The target is an integrative and conjugative element protein (TIGR02256 family) from Gillisia sp. Hel_I_86, possibly a single domain of it.

Target sequence: MFRMQLVDVLYHKSVLEVFSSEIEKFGLIETGGVLLGYNQNNQLIITRATDGGPKAIHEDFYFQADSHYIDMIIDMEYANSDGKIGYVGEWHSHPQIYPTPSEVDLNSLLEITESSKTTNILLIIGAVDFDNTKFIDQTISIIKKFNENKFYSLNQIIF

Starting minibinder sequence: MKETLTEEEKDEFGDKVLELMFKVQKKSDEKAHELFKLLQAWGNGEVSDKEFQKRVLEYEEIVAQ

Modelled complex:
Amino acid sequence: MFRMQLVDVLYHKSVLEVFSSEIEKFGLIETGGVLLGYNQNNQLIITRATDGGPKAIHEDFYFQADSHYIDMIIDMEYANSDGKIGYVGEWHSHPQIYPTPSEVDLNSLLEITESSKTTNILLIIGAVDFDNTKFIDQTISIIKKFNENKFYSLNQIIF
Amino acid sequence: MKETLTEEEKDEFGDKVLELMFKVQKKSDEKAHELFKLLQAWGNGEVSDKEFQKRVLEYEEIVAQ
């Protein structure tokens, strides 16, 4: 079932810097990582985005993060924040000006939401514009809450 | 086209439009992106059920070509 309502999402500025740096590095080859943060006051707060790691797979239409690298970062952030900051989603680039979610992307979001029992976000960024000011216009966002039979759109707030 | 859809009808139509989006994507990335944005707008209450049904027909025509 695919119906979307708005949820407030707040980004630390450093998150956009990671998107820009990674997309500049890989160009029209897919890149990505995970998103870390927390939920507070019915808002999703993204405090950090990662790169994919040294063993990540980067292809024209496929990206797979280095799971060992990602797990180490998640564990470190969780420990350093006394359990406040954790996994809240993933991001990846598409080598197209007009990104849309794939069936695989949506299924992965559903699976991780079920296993984590938390709210998760998927961000898909069009990789044809390396200017930070245009990422917002070329970003697709999908949010899934655990135990809810619907998807949410983000109401973006950059801070 | 119905003026309003029941919650069950919205669920069914949303799933149908998502499947349409995957077919549109095979023909045009731009049109698939537009359809996804329209689906979001409808879910947010920015587009009425009647208007959404009307606009979705344009994308069915793309797949039919």
């Amino acid at each position: 079932m695919f119906r979307m309502q708005l949820v407030d999402v707040l980004y630390h500025k450093s998150v956009l810097e990671v998107f820009s740096s990674e997309i500049e590095k890989f160009g029209l080859i897919e890149t990505g990582g995970v998103l870390l943060g927390y939920n507070q006051n019915n808002q999703l707060i993204i405090t950090r985005a990662t790169d994919g790691g040294p063993k990540a797979i980067h292809e024209d239409f496929y990206f797979q993060a280095d799971s060992h690298y990602i797990d180490m970062i998640i564990d470190m952030e969780y420990a350093n924040s006394d359990g406040k900051i954790g996994y809240v989603g993933e991001w990846h680039s598409h080598p197209q000006i007009y990104p849309t979610p794939s069936e695989v992307d949506l299924n992965s979001l559903l699976e991780i939401t079920e296993s984590s029992k938390t709210t998760n976000i998927l961000l898909i960024i069009g990789a044809v514009d390396f200017d930070n000011t245009k990422f917002i216009d070329q970003t697709i966002s999908i949010i899934k809450k655990f135990n809810e039979n619907k998807f949410y759109s983000l109401n973006q707030i950059i801070f | 086209m119905k003026e309003t859809l029941t919650e069950e009808e919205k669920d069914e139509f949303g799933d149908k439009v998502l499947e349409l989006m995957f077919k549109v994507q095979k023909k045009s990335d731009e049109k698939a992106h537009e359809l996804f944005k329209l689906l979001q707008a409808w879910g947010n209450g920015e587009v009425s059920d009647k208007e959404f049904q009307k606009r979705v027909l344009e994308y069915e025509e793309i797949v039919a070509q």

All structures and outcomes here come from computation, and none from experiment.

## Step 1: E30D/F36A

Under E30D/F36A, predicted binding is far worse. In the starting design, our current lead, both positions lie on helix 2: E30 rests against target Y98, and F36 sits among target F2, M4, P101, I140 and I142. The variant has no reliable pose. Alanine probably leaves this hydrophobic patch unfilled, though the shorter D30 may contribute.

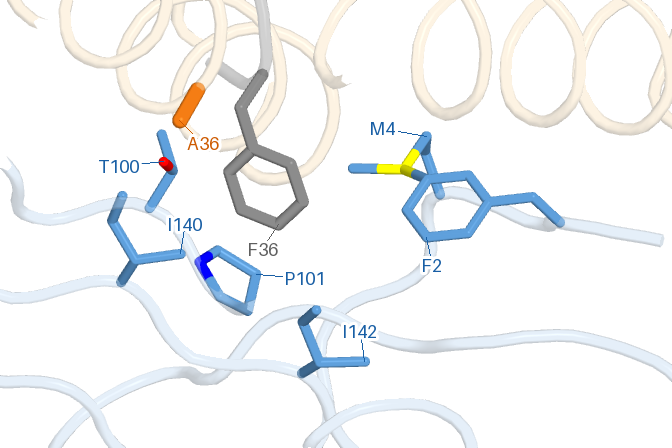
F36A beside target F2, M4, P101, I140 and I142, with the old side chain gray, the new one orange and target residues blue. The close-ups each come from a single predicted structure, whose polar contacts are dashed; only those that persist from model to model count as bonds in the text.

## Step 2: D29P/Q40L

Between the current lead and D29P/Q40L, the prediction favors neither. On helix 2, D29 gives up its hydrogen bond to target Q96, and Q40 its bonds to target S153 and the S141 backbone. Proline and leucine only graze the target, so those bonds appear dispensable. The lead stays.

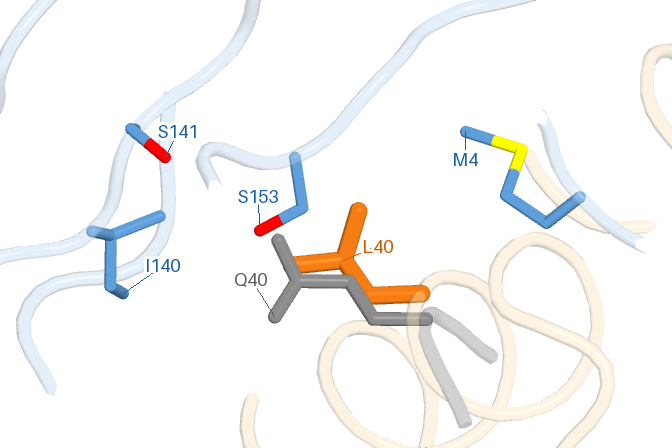
Q40L near target M4, I140, S141 and S153.

## Step 3: E30D/A32P

Against the current lead, E30D/A32P loses on predicted affinity, and its pose is uncertain. Binder A32 only brushes target T100, but proline there removes a backbone hydrogen bond donor and may distort helix 2. Shortening E30 could also weaken its contact with target Y98.

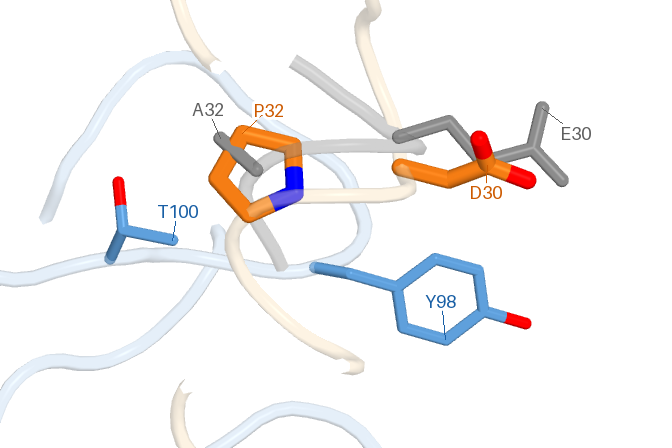
E30D/A32P beside target Y98 and T100.

## Step 4: D29K/Q40L

For D29K/Q40L, the predicted outcome is essentially unchanged affinity, and the lead stays. K29 loses target Q96 and skims Y98, while L40 trades its polar contacts for packing against target F2. Binder Q25 and H33 also lose hydrogen bonds. Even a charge reversal at position 29 seems tolerable here.

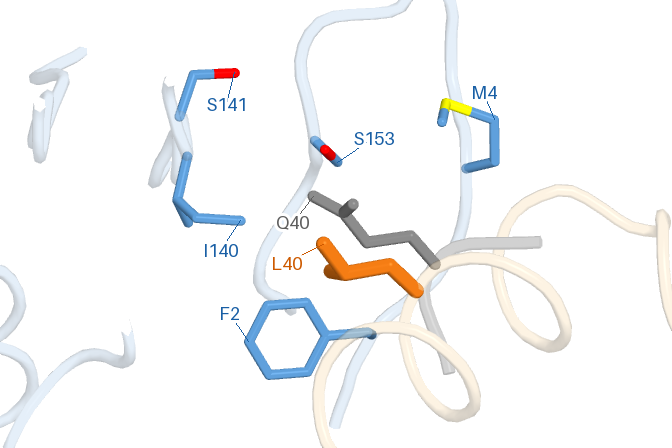
Q40L among target F2, M4, I140, S141 and S153.

## Step 5: F22R/F36D

With F22R/F36D, the binder is expected to fall far short of the current lead. F22, on helix 1, normally lies against target S102 and E103. Arginine might pair with E103, but no dependable pose emerges. Aspartate at 36 is the likelier problem, since burying a charge among hydrophobic residues is costly.

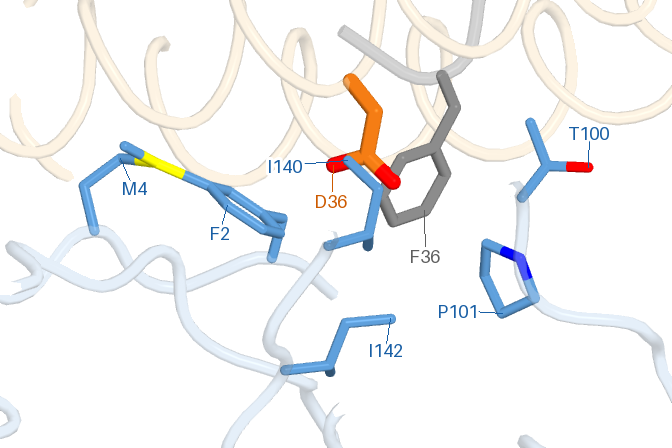
F36D facing target F2, M4, P101, I140 and I142.

## Step 6: F36E/L39H

The F36E/L39H variant is predicted to associate far less readily than the current lead. Binder F36 and L39, about a helical turn apart, both touch target F2. Making both polar probably spoils a shared hydrophobic surface, and the model cannot place the binder with confidence.

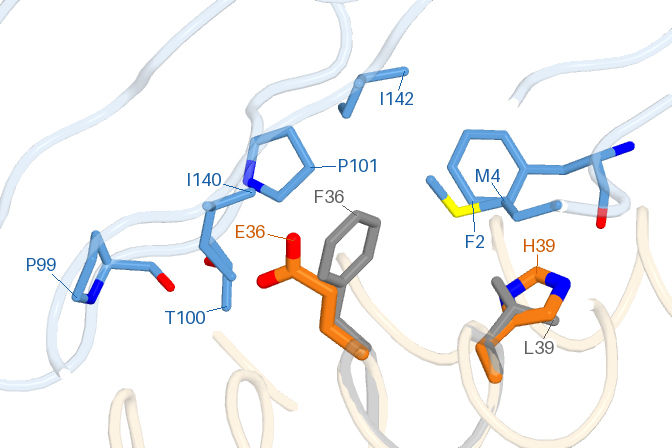
F36E/L39H laid onto the earlier design's pose, near target F2, M4, P101, I140 and I142.

## Step 7: F22L/H33I

Under F22L/H33I, modelled binding is much weaker, with no trustworthy pose. H33, on helix 2, nestles against target Y98, P99 and I140 and hydrogen-bonds to the P99 backbone. An isoleucine side chain cannot make that bond, and leucine at 22 offers target S102 and E103 less surface. Either loss could matter.

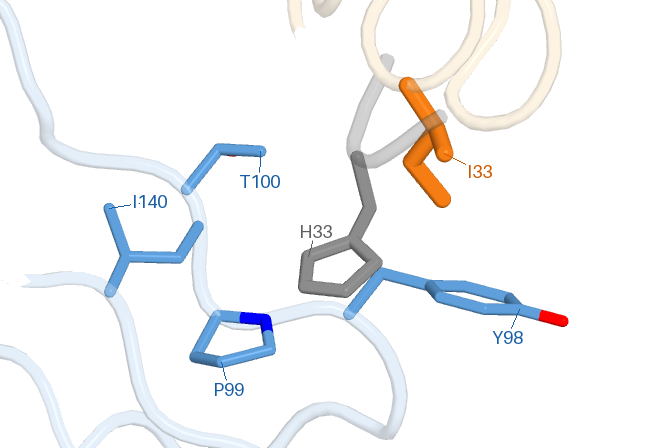
H33I beside target Y98, P99, T100 and I140.

## Step 8: K10E/D29E

Of the current lead and K10E/D29E, neither is the better predicted binder, so the lead stays. Replacing K10, on helix 1, removes a like charge near target R3, but E10 finds no stable partner and binder E7 loses its salt bridge to R3. These effects may cancel. E29 still touches target Q96, without the hydrogen bond.

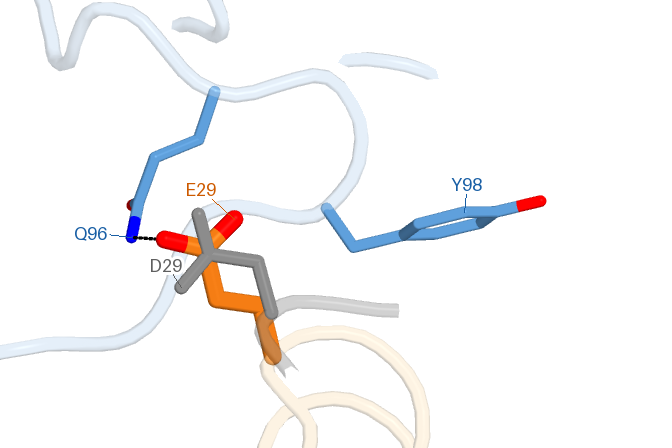
D29E near target Q96 and Y98.

## Step 9: F36E/G43A

Against the current lead, F36E/G43A loses heavily on predicted affinity and has no convincing pose. Binder G43, late in helix 2, only grazes target M4 and Q5, where an added methyl might crowd. The simpler inference, given step 6, is that the hydrophobic patch rejects glutamate at 36.

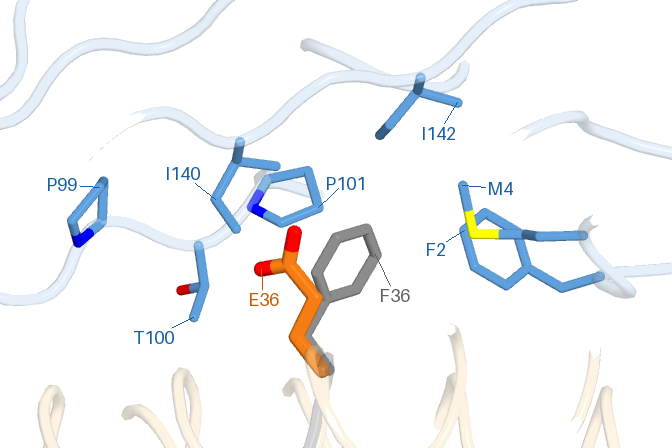
F36E laid onto the earlier design's pose, facing target F2, M4, P101, I140 and I142.

## Step 10: D11N/Q40L

For D11N/Q40L, the predicted outcome is a gain of affinity, and it becomes the current lead. The pose shifts. On helix 1, D11 had a salt bridge to target R3, whereas neutral N11 hydrogen-bonds to target N149. L40 now lies against target F151, Y152 and S153, an aromatic-rich stretch that suits leucine, and binder K10 and W42 meet target K150.

Q40L brought no gain in steps 2 and 4, so N11 may help the binder leave the target's N-terminus for this loop. Neither replacement is tested alone.

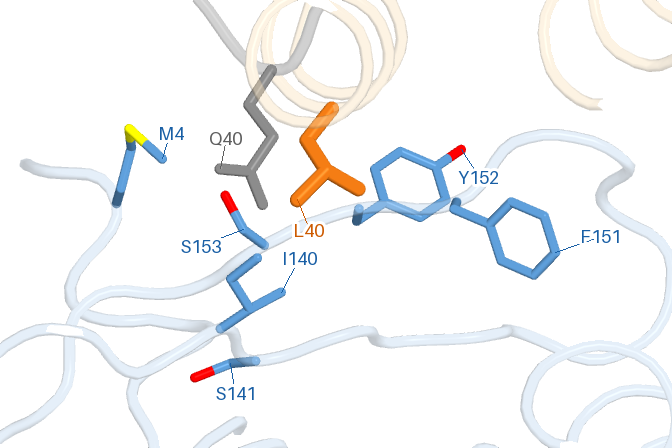
Q40L with target M4, I140, S141, F151, Y152 and S153.

## Step 11: Q25M/E46I

With Q25M/E46I, the binder is expected to underperform the current lead. Methionine at 25, on helix 1, keeps contact with target T100 but loses glutamine's hydrogen bond, and the bond from binder N11 to target N149 also goes. Loop position 46 has no lasting target contact in either form, so the lost bonds are the more visible explanation.

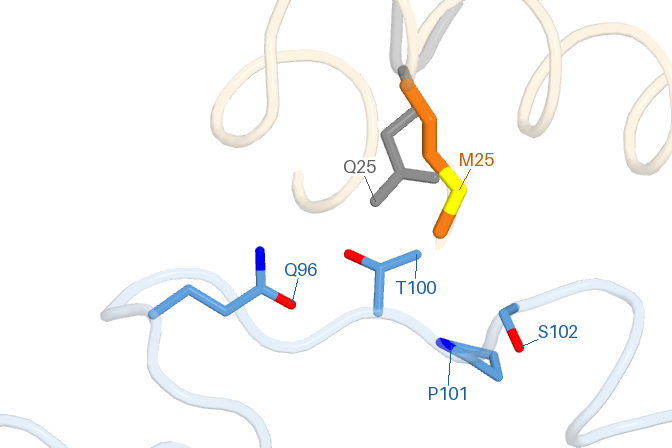
Q25M near target Q96, T100, P101 and S102.

## Step 12: D29K/E30K

The D29K/E30K variant is predicted to associate much less readily than the current lead. K29 loses the hydrogen bond to target Q96, while K30 still touches Y98. Farther away, the bond to target N149 and the packing against K150 disappear. D29K was tolerated in the earlier pose, which casts suspicion on K30 or the double charge reversal, but local contacts do not explain so large a loss.

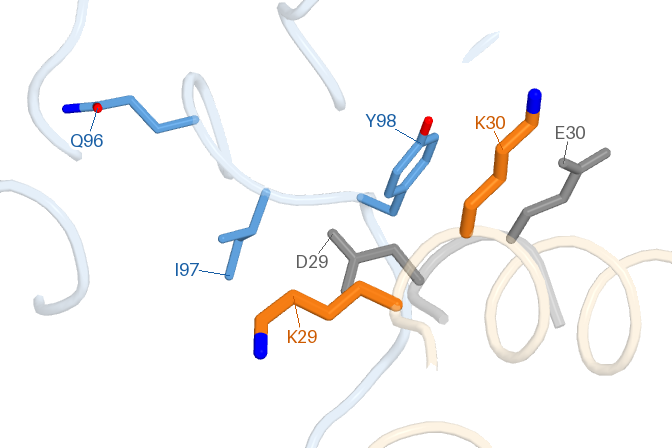
D29K/E30K beside target Q96, I97 and Y98.

## Step 13: D29T/F36L

Under D29T/F36L, predicted binding is far worse, and no pose is reliable. In the current lead, F36 covers target P101, I140 and I142. Leucine is hydrophobic too, but its shorter, branched shape may fit poorly. Threonine at 29, which replaces the partner of target Q96 and is a poor helix former, could also be responsible.

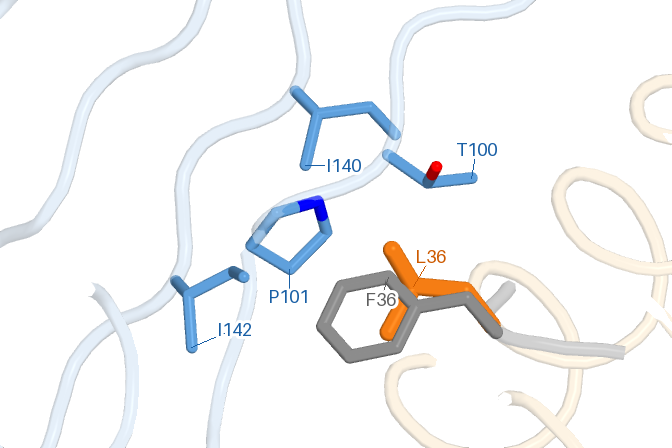
F36L facing target T100, P101, I140 and I142.

## Step 14: F22K/A32G

Of the current lead and F22K/A32G, the lead is the better predicted binder. K22 forms a salt bridge with target E103, replacing the ring's packing on S102 and E103. An exposed ion pair may not repay that loss. G32 brushes target T100 as alanine did, but glycine may loosen helix 2.

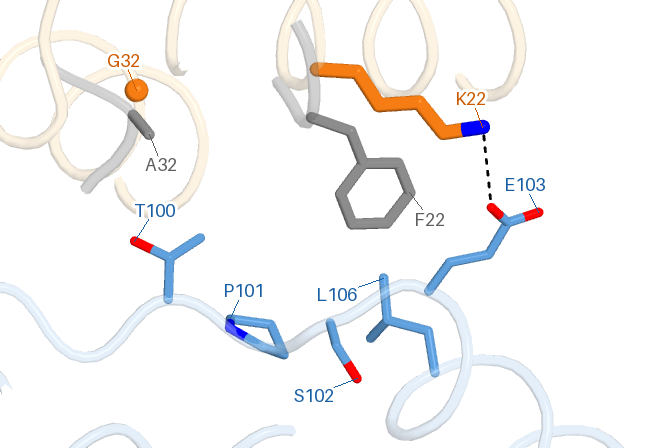
F22K/A32G near target T100, P101, S102, E103 and L106.

## Step 15: E30P/F36M

Against the current lead, E30P/F36M wins on predicted affinity and takes its place. P30 keeps the contact with target Y98, and proline suits both an aromatic neighbor and the start of a helix. M36 retains target P101, I140 and I142, while binder L40 gains I140 and I142 and binder F22 reaches target L106. Long, flexible methionine may fill the patch while letting its neighbors settle closer, though the two replacements' effects cannot be separated.

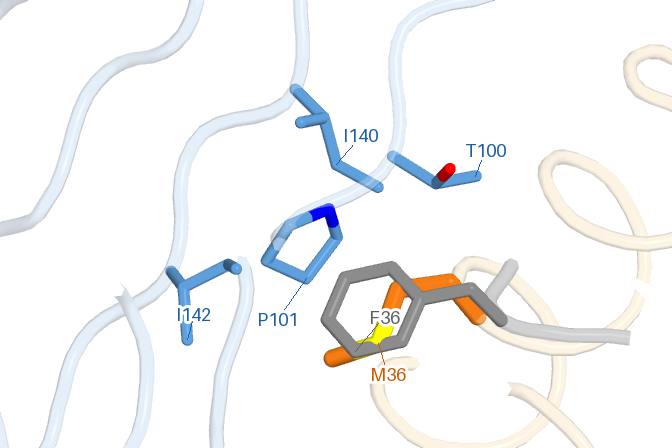
F36M against target T100, P101, I140 and I142.

## Step 16: K10A/E19W

For K10A/E19W, the predicted outcome is improved affinity, making it the current lead. Alanine at 10 removes a positive charge close to target K150, plausibly easing repulsion. On the same helix, E19 had no steady contact and W19 only skims target E103, so the tryptophan's role is unclear. Binder L18 also gains packing against target L106.

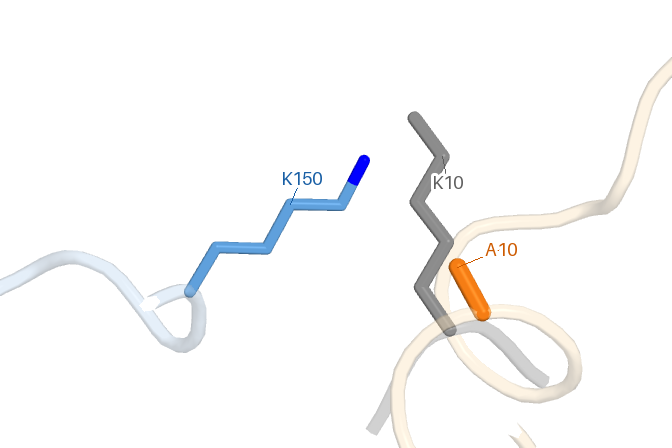
K10A beside target K150.

## Step 17: D29T/H33Y

With D29T/H33Y, the binder is expected to trail the current lead badly, and its pose is unresolved. Tyrosine may be too large for histidine's place among target Y98, P99 and I140, and unable to keep the bond to the P99 backbone. Yet D29T, which replaces a residue touching target Q96, also featured in step 13's loss, so the cause remains ambiguous.

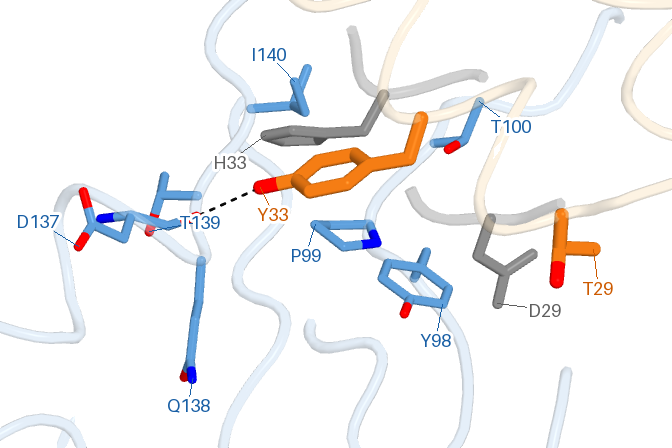
H33Y/D29T near target Y98, P99, T100, D137 and I140.

## What the target wants

The best design overall comes from step 16 and carries K10A/D11N/E19W/E30P/F36M/Q40L. It is predicted to bind far better than the starting design, with a confidently modelled interface.

Final sequence: MKETLTEEEANEFGDKVLWLMFKVQKKSDPKAHELMKLLLAWGNGEVSDKEFQKRVLEYEEIVAQ

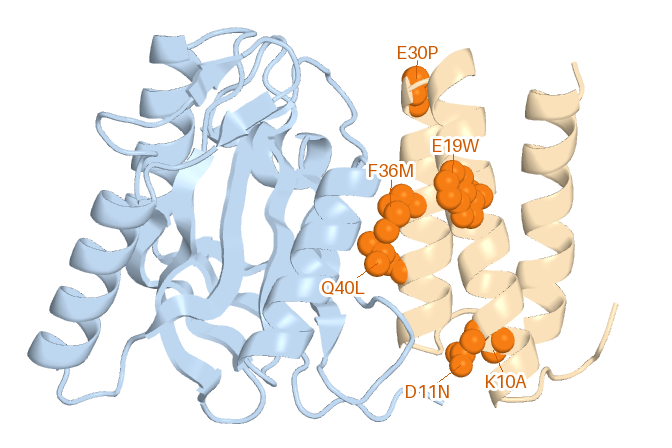
The final complex, with the target pale blue, the binder pale orange and side chains that differ from the start as orange spheres.

The predictions favor a hydrophobic center on binder helix 2: methionine or phenylalanine at 36 against target P101, I140 and I142, and leucine at 40 reaching target F151 to S153. Beside it, they favor H33 bonded to the target P99 backbone and P30 against target Y98. Binder W42 packs against target K150, and N44 hydrogen-bonds to target S153.

On helix 1, the preferred design has nonpolar L18, M21 and F22 covering target T100 to E103, L106 and F151. It uses amides at 11 and 25 to bond with target N149 and T100, and a small neutral residue at 10 beside target K150.

Because replacements came in pairs, the warnings are inferences. The predictions disfavor short or charged side chains at binder position 36, replacing H33 or F22, proline or glycine at 32, and aspartate or lysine at 30. Position 29 tolerates several residues in the starting pose, but both later variants with threonine there fare badly.